# Substitutions in a minibinder designed against a RusA family endodeoxyribonuclease

The target was the RusA family crossover junction endodeoxyribonuclease of *Veillonella montpellierensis*.

Target sequence: MTDEIMSITLDCQYPTLNEYINVERYNRYSANSQKQKYTNITKMLAKHCNKVTEKADMLFEWHVATKHDHDNIAFAKKFILDGFKQAGVIKDDKQAYIGHLYDEFYKDTRSYVIVHVLKHQSNGRLKG

Starting binder sequence: SYRDDIKEFIKIIEDNMKAVDKFLKENHPKKELKDYLIYIKDEYDNGLEYAKIALRNMSEEGLKEVKPLIKEFFKKMRKLKKKAKEIYDRLSQ

In silico complex, binder last:
Amino acid sequence: MTDEIMSITLDCQYPTLNEYINVERYNRYSANSQKQKYTNITKMLAKHCNKVTEKADMLFEWHVATKHDHDNIAFAKKFILDGFKQAGVIKDDKQAYIGHLYDEFYKDTRSYVIVHVLKHQSNGRLKG
Amino acid sequence: SYRDDIKEFIKIIEDNMKAVDKFLKENHPKKELKDYLIYIKDEYDNGLEYAKIALRNMSEEGLKEVKPLIKEFFKKMRKLKKKAKEIYDRLSQ
């Protein structure tokens, strides 16, 4: 990763989309708190990261101990980007500041994710 | 140490979750109280996971900044427990 600005290890098993939806249906009071939980965990883990002031690409290196589908796992990027915004790692999670998003999935004994913040490239990681 | 303080907070949270579970098992409360107690347990579980992740990943300096956030969490939980008591008292009339 020659264009990597930094990496952040998020030692958290984030919820899948299905798990998130199920909490919203199960208990009205609990639904409001789940979003804040994972955003707050991300904010905590990213608190001391350098601020990224320009548009950046991101590679999400998912380590997976479960059998969940990859797209269901990758839903959690929403909580991670919200947490990075609240921690000041990124100014905003809009296209002006967020370029290409990449996902890679690796089998592991526990679930966590490493986020690699990369210098933005118009063509992304495509080889010419 | 701040690390020891966070470990103590975790124990307190776990004890409170056990108390909620015991009440639910022994009392079979009506839906309104049951739903609110489940919410309280879920909120304790949220704080528990936050504290455990902090303990695993933060230095003493980082935990110094986490400690007041956990104290605010306990303040919130006291308010929720007061609400649960109000519901219980009303339903017990």

All structures were computer models, and every effect on binding was predicted from them rather than measured.

## Y39S

Y39S, in the binder's second helix, was predicted to diminish binding sharply. Tyr39 had rested against target Tyr29, and serine still touched it, though with far less surface to offer. Farther along the helix, binder Asn57 lost its hydrogen bond and packing with target Asp11. The starting design remained the incumbent.

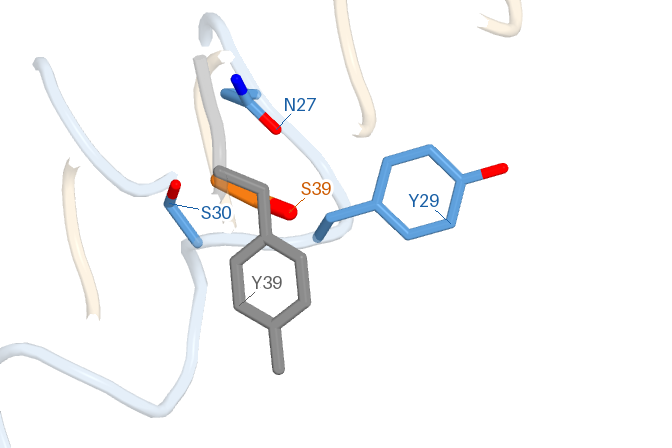
Y39S is shown with the old side chain in gray, the new one in orange, and target Asn27, Tyr29 and Ser30 in blue. Each close-up shows one of several predicted models, with close polar atoms joined by dashes; the text goes by what most predictions agree on, which may be fewer bonds.

## Y39W and N46D

With Y39W and N46D, both in helix 2, the variant ranked far lower. Binder Tyr39 and Asn46 had packed against target Tyr29 and Lys37, respectively. Aspartate might seem a natural partner for lysine, but the complex could not be modelled reliably, so neither new residue's contacts could be assessed.

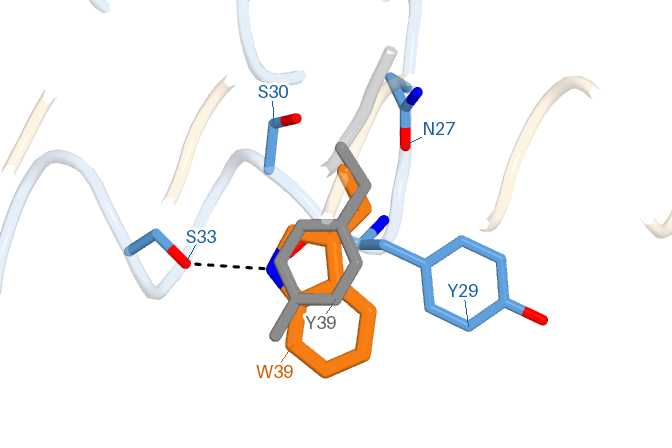
Y39W is shown beside target Asn27, Tyr29, Ser30 and Ser33.

## A54I

Predicted affinity fell steeply with A54I in helix 2. Isoleucine touched target Met44, as alanine had, but binder Ile53 lost its own contact with that methionine. Binder Ile38 also left target Tyr26, and the bond from binder Asn57 to target Asp11 disappeared. The branched side chain was probably too bulky for this spot and shifted the helix.

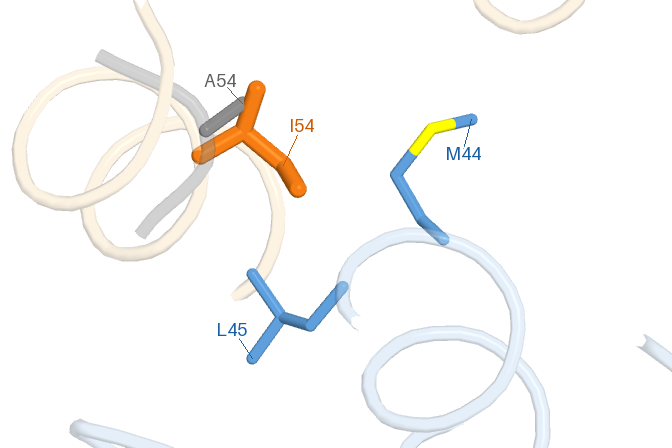
A54I is shown near target Met44 and Leu45.

## Y39W and A54V

Combining Y39W with A54V made predicted binding much weaker. Both enlarged helix 2 side chains that already touched the target, at Tyr29 and Met44, respectively. No dependable binding arrangement emerged. Crowding was plausible, but could not be assigned to either site.

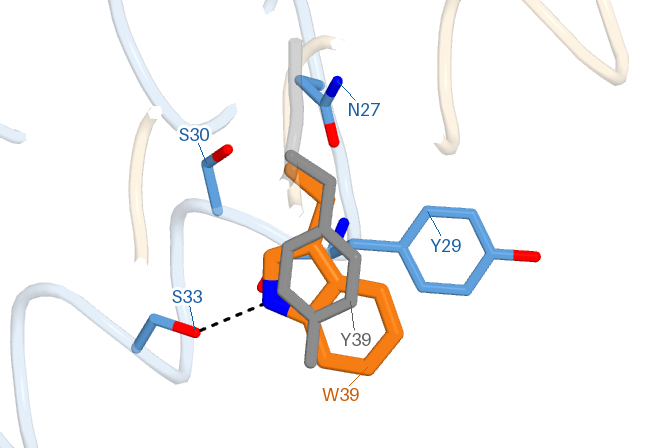
Y39W is shown with target Asn27, Tyr29, Ser30 and Ser33.

## K34L and E61K

K34L in helix 2 and E61K in helix 3 were together predicted to boost binding. Neither position touched the target consistently before or after, so contacts did not explain the gain. The pair was carried forward in the new incumbent.

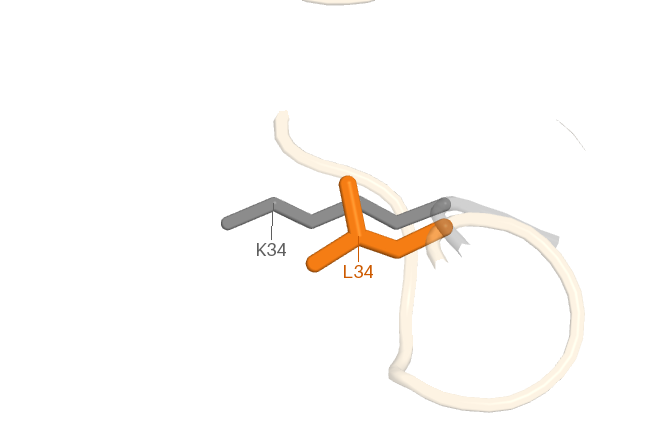
K34L is shown, with no target residue near enough to draw.

## M58L

M58L, in the loop after helix 2, ranked higher and was retained. Methionine had reached target Met44 and Leu45, whereas leucine touched only Met44. Binder Arg56 also came close to target Arg110, a pairing of like charges. Neither change obviously accounted for the gain, although the less flexible leucine may have covered Met44 while steadying the loop.

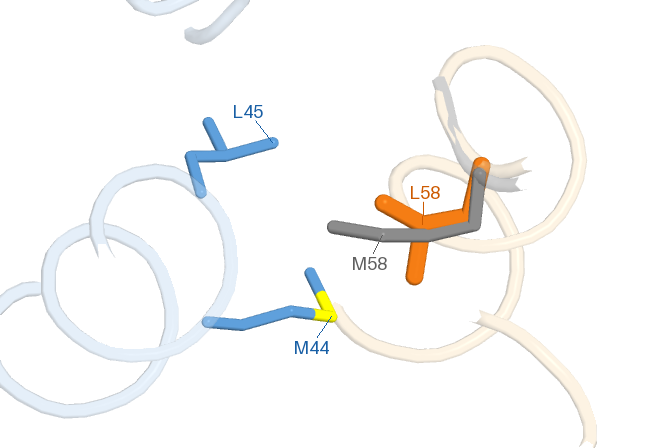
M58L is shown beside target Met44 and Leu45.

## Y36F and N57F

The helix 2 substitutions Y36F and N57F were predicted to be very harmful. Binder Tyr36 had packed on target Tyr29, while binder Asn57 had hydrogen-bonded to target Asp11 and touched Leu45. The variant could not be placed on the target with confidence. Phenylalanine cannot make the side-chain bond to Asp11, a possible cause, but the lost hydroxyl at position 36 could also have mattered.

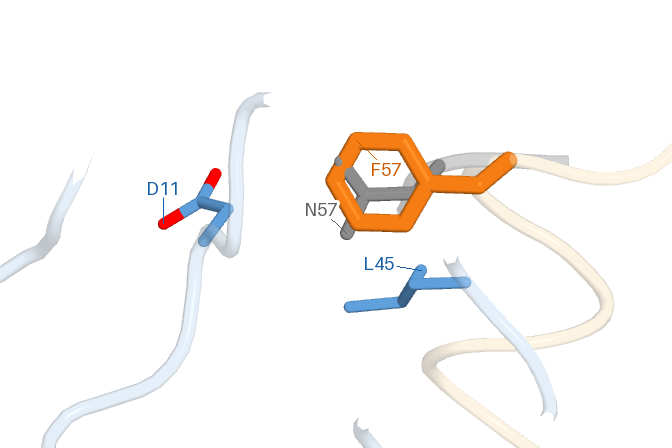
N57F is shown near target Asp11 and Leu45.

## Y39M

Predicted binding was far weaker with Y39M. Methionine kept the contact with target Tyr29, but binder Asp35 lost its backbone hydrogen bond to target Asn27, binder Asp42 stopped packing on target Ser30, and binder Asn57 lost its bond to target Asp11. A flexible hydrophobic side chain apparently did not seat the helix as tyrosine had.

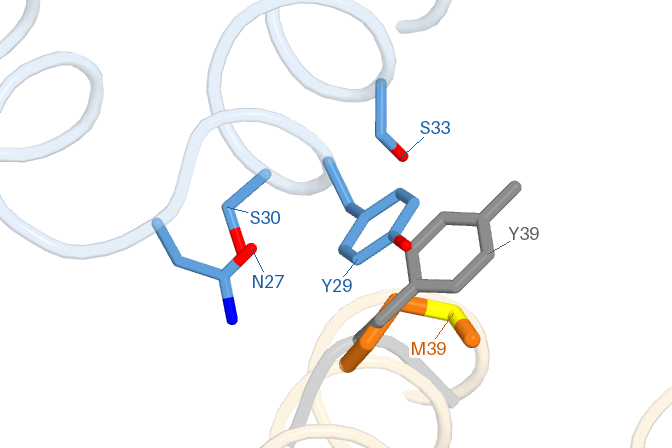
Y39M is shown among target Asn27, Tyr29, Ser30 and Ser33.

## Y39G

Y39G ranked far below the incumbent. Where tyrosine had packed on target Tyr29, glycine only grazed Asn27, Tyr29 and Ser30. Binder Asn46 gained a hydrogen bond to target Ser33, and binder Arg56 moved away from target Arg110, but binder Asn57 lost both its bond and its packing with target Asp11. Removing the ring seemed, in this background, to loosen the far end of the helix.

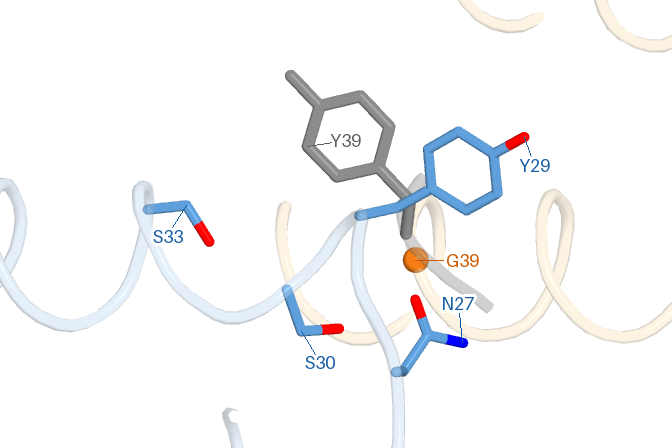
Y39G is shown facing target Asn27, Tyr29, Ser30 and Ser33.

## E43Q and E49I

With E43Q and E49I in helix 2, predicted affinity fell considerably. Binder Glu43 had hydrogen-bonded to target Ser33, which glutamine scarcely reached, while isoleucine preserved Glu49's packing on target Lys37. Binder Asn46 gained a bond to Ser33, but binder Asp42 lost its packing on target Ser30 and binder Asn57 its bond to target Asp11. Removing negative charge beside a lysine-rich target helix may have been costly, though the substitutions were not separated.

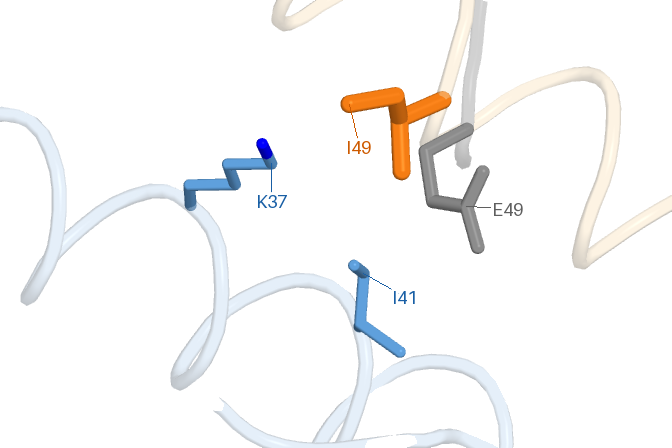
E49I is shown beside target Lys37 and Ile41.

## Y39G and R78K

Y39G paired with R78K was predicted to diminish binding greatly. Position 78, in helix 3, had no lasting target contact with either side chain. As with Y39G alone, glycine only brushed the target around Tyr29, and binder Asn57 disengaged from target Asp11. The conservative exchange at position 78 evidently did not compensate.

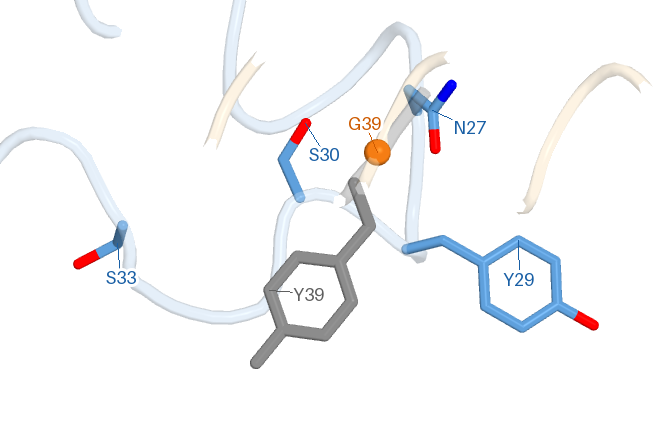
Y39G is shown near target Asn27, Tyr29, Ser30 and Ser33.

## F74R

The helix 3 substitution F74R ranked far lower. Neither residue engaged the target steadily, yet binder Val66 lost its packing on target Met44 and binder Asn57 its bond to target Asp11. Phe74 may have supported the binder's own fold, a role poorly suited to a charged arginine.

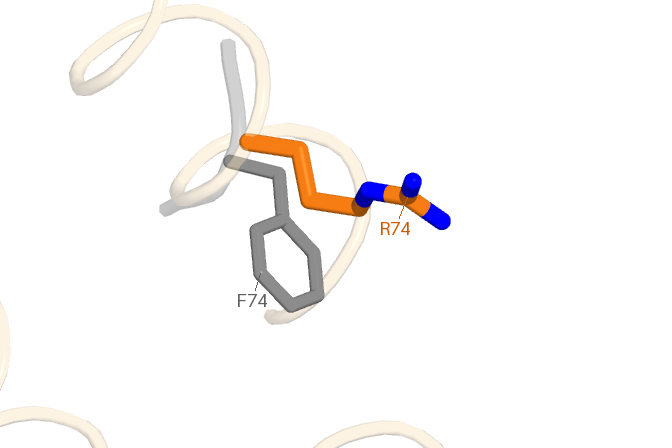
F74R is shown, with no target residue close enough to appear.

## D42R and E49H

D42R and E49H, both in helix 2, gave much weaker predicted binding. Binder Asp42 had hydrogen-bonded to and packed on target Ser30, and binder Glu49 had lain against target Lys37. The variant's placement was too uncertain to assign new contacts. As with E43Q and E49I, the loss of acidic groups facing a basic surface was a plausible cause.

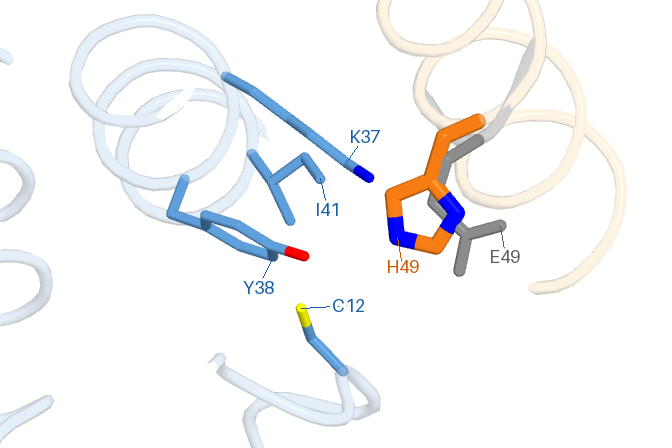
E49H, laid onto the earlier design's pose, is shown with target Cys12, Lys37, Tyr38 and Ile41.

## Y39G and P68E

Y39G together with P68E was predicted to be helpful, and this variant became the incumbent. Gly39 again made only glancing contact around target Tyr29, and position 68, in helix 3, had no regular target contact before or after. Binder Glu43 now packed on target Ser33, and binder Asn46 hydrogen-bonded to target Ser33 and Lys37. Binder Glu65 lost its bond to target His48, but the bond from binder Asn57 to target Asp11 survived.

Because Y39G alone had fared badly on the same incumbent, P68E made the difference in the glycine background, though it was never tested alone. Replacing proline, which lacks a backbone amide hydrogen, may have regularized helix 3 and let the binder settle without the tyrosine ring.

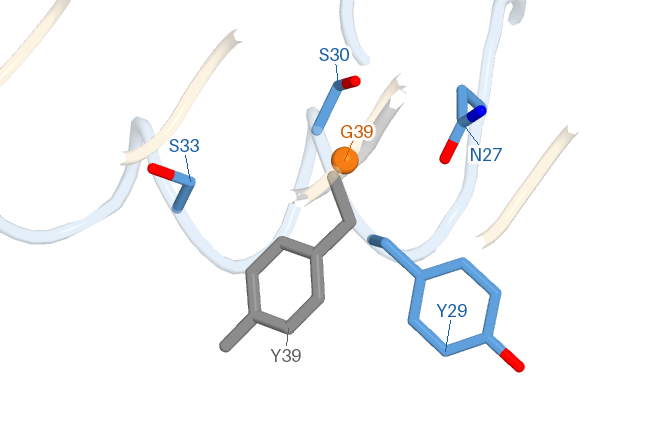
Y39G is shown opposite target Asn27, Tyr29, Ser30 and Ser33.

## N57K and L58Q

Predicted affinity fell with N57K and L58Q, where helix 2 meets the following loop. Binder Asn57 had engaged target Asp11 and Leu45, but lysine bonded to the backbone of target Met44 instead of pairing with the aspartate. Glutamine gave up Leu58's hydrophobic contact with Met44. Binder Asn46 lost its bonds to target Ser33 and Lys37, and binder Ile53 left target Cys12. New contacts from binder Asp35, Gly39 and Tyr50 to target Asn27, Ser33 and Lys37, respectively, apparently did not offset these losses.

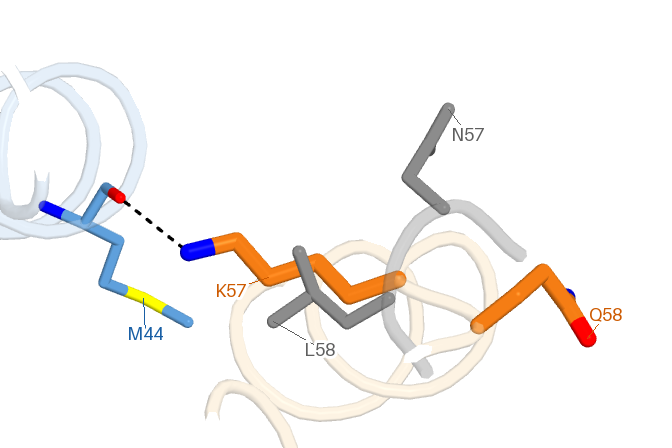
N57K and L58Q are shown near target Met44, with the old binder laid onto the new pose.

## K7E and D21E

K7E and D21E were predicted to be harmless, ranking about level with the incumbent. Both lay in helix 1 and made no persistent target contact in either form, consistent with the neutral result. They were not carried forward.

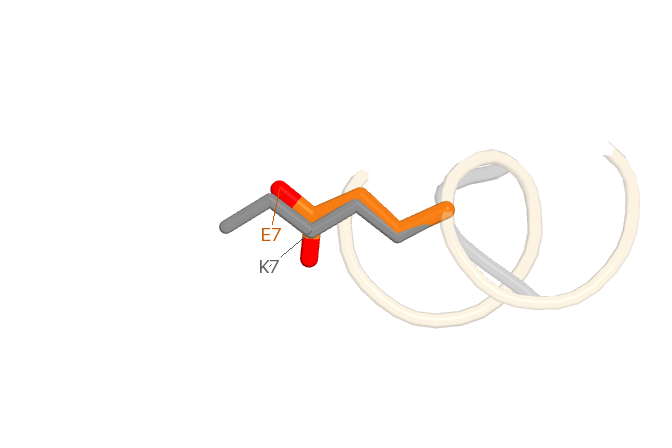
K7E is shown, with no target residue within drawing distance.

## K7E and G47A

The variant carrying K7E and G47A ranked far lower. Neither position held a steady target contact before or after. Binder Glu49 gained a bond to target Tyr38, and binder Arg56 and Asn57 added contacts with target Asp11, but binder Asp35 and Asp42 lost their bonds to target Asn27 and Ser30. Since K7E had been tolerated alongside D21E, G47A was the likelier cause. A methyl group added midway along helix 2 may have tilted it toward Asp11.

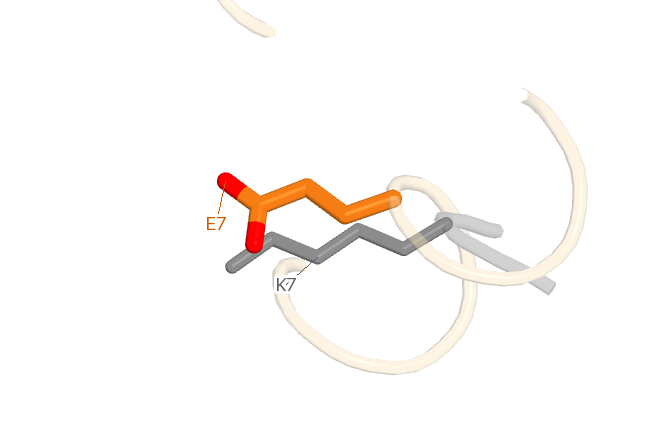
K7E is shown, with no target residue nearby to draw.

## The final design

The best design combined K34L, Y39G, M58L, E61K and P68E. It ranked far higher than the starting binder, and its interface was modelled with confidence.

Final binder sequence: SYRDDIKEFIKIIEDNMKAVDKFLKENHPKKELLDYLIGIKDEYDNGLEYAKIALRNLSEKGLKEVKELIKEFFKKMRKLKKKAKEIYDRLSQ

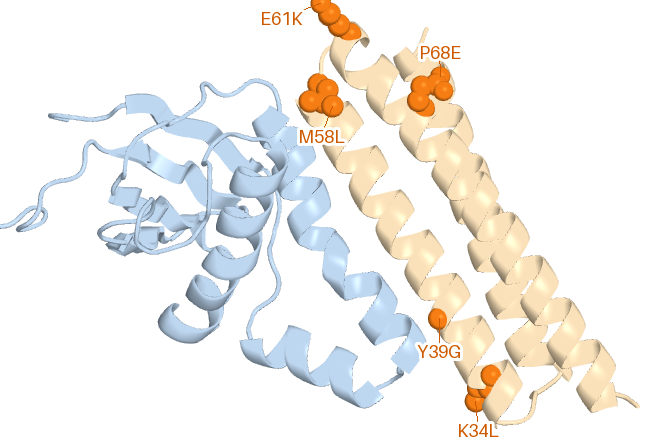
The final complex is shown with the target in pale blue, the binder in pale orange, and the side chains that differ from the start as orange spheres.

## What the predictions favored

The predictions favored a binder whose second helix stayed engaged along its whole length. Binder Tyr50, Ile53, Ala54, Leu58 and Val66 covered the hydrophobic patch around target Met44, with Ile53 also reaching Cys12, Ile41 and Leu45. This patch appeared to suit nonpolar side chains, with a small one at position 54.

At one end, binder Arg56 formed a salt bridge and Asn57 a hydrogen bond with target Asp11. Loss of the Asn57 bond recurred in poorly ranked variants. In the middle, the models favored acidic or polar residues: binder Asp42 at target Ser30, Glu43 and Asn46 at Ser33, and Asn46 and Glu49 at Lys37. From helix 3, binder Glu65 paired with target Lys47. At the other end, binder Asp35 bonded to target Asn27, while binder Tyr36 and Ile38 supplied packing surface for target Tyr29 and Tyr26. Position 39 did best as tyrosine, or as glycine when Glu68 accompanied it.

The predictions argued against bulk at position 54, arginine in place of Phe74 and, more tentatively, alanine in place of Gly47. Paired substitutions that removed acidic residues from the middle of helix 2, or that replaced Asn57, were also disfavored.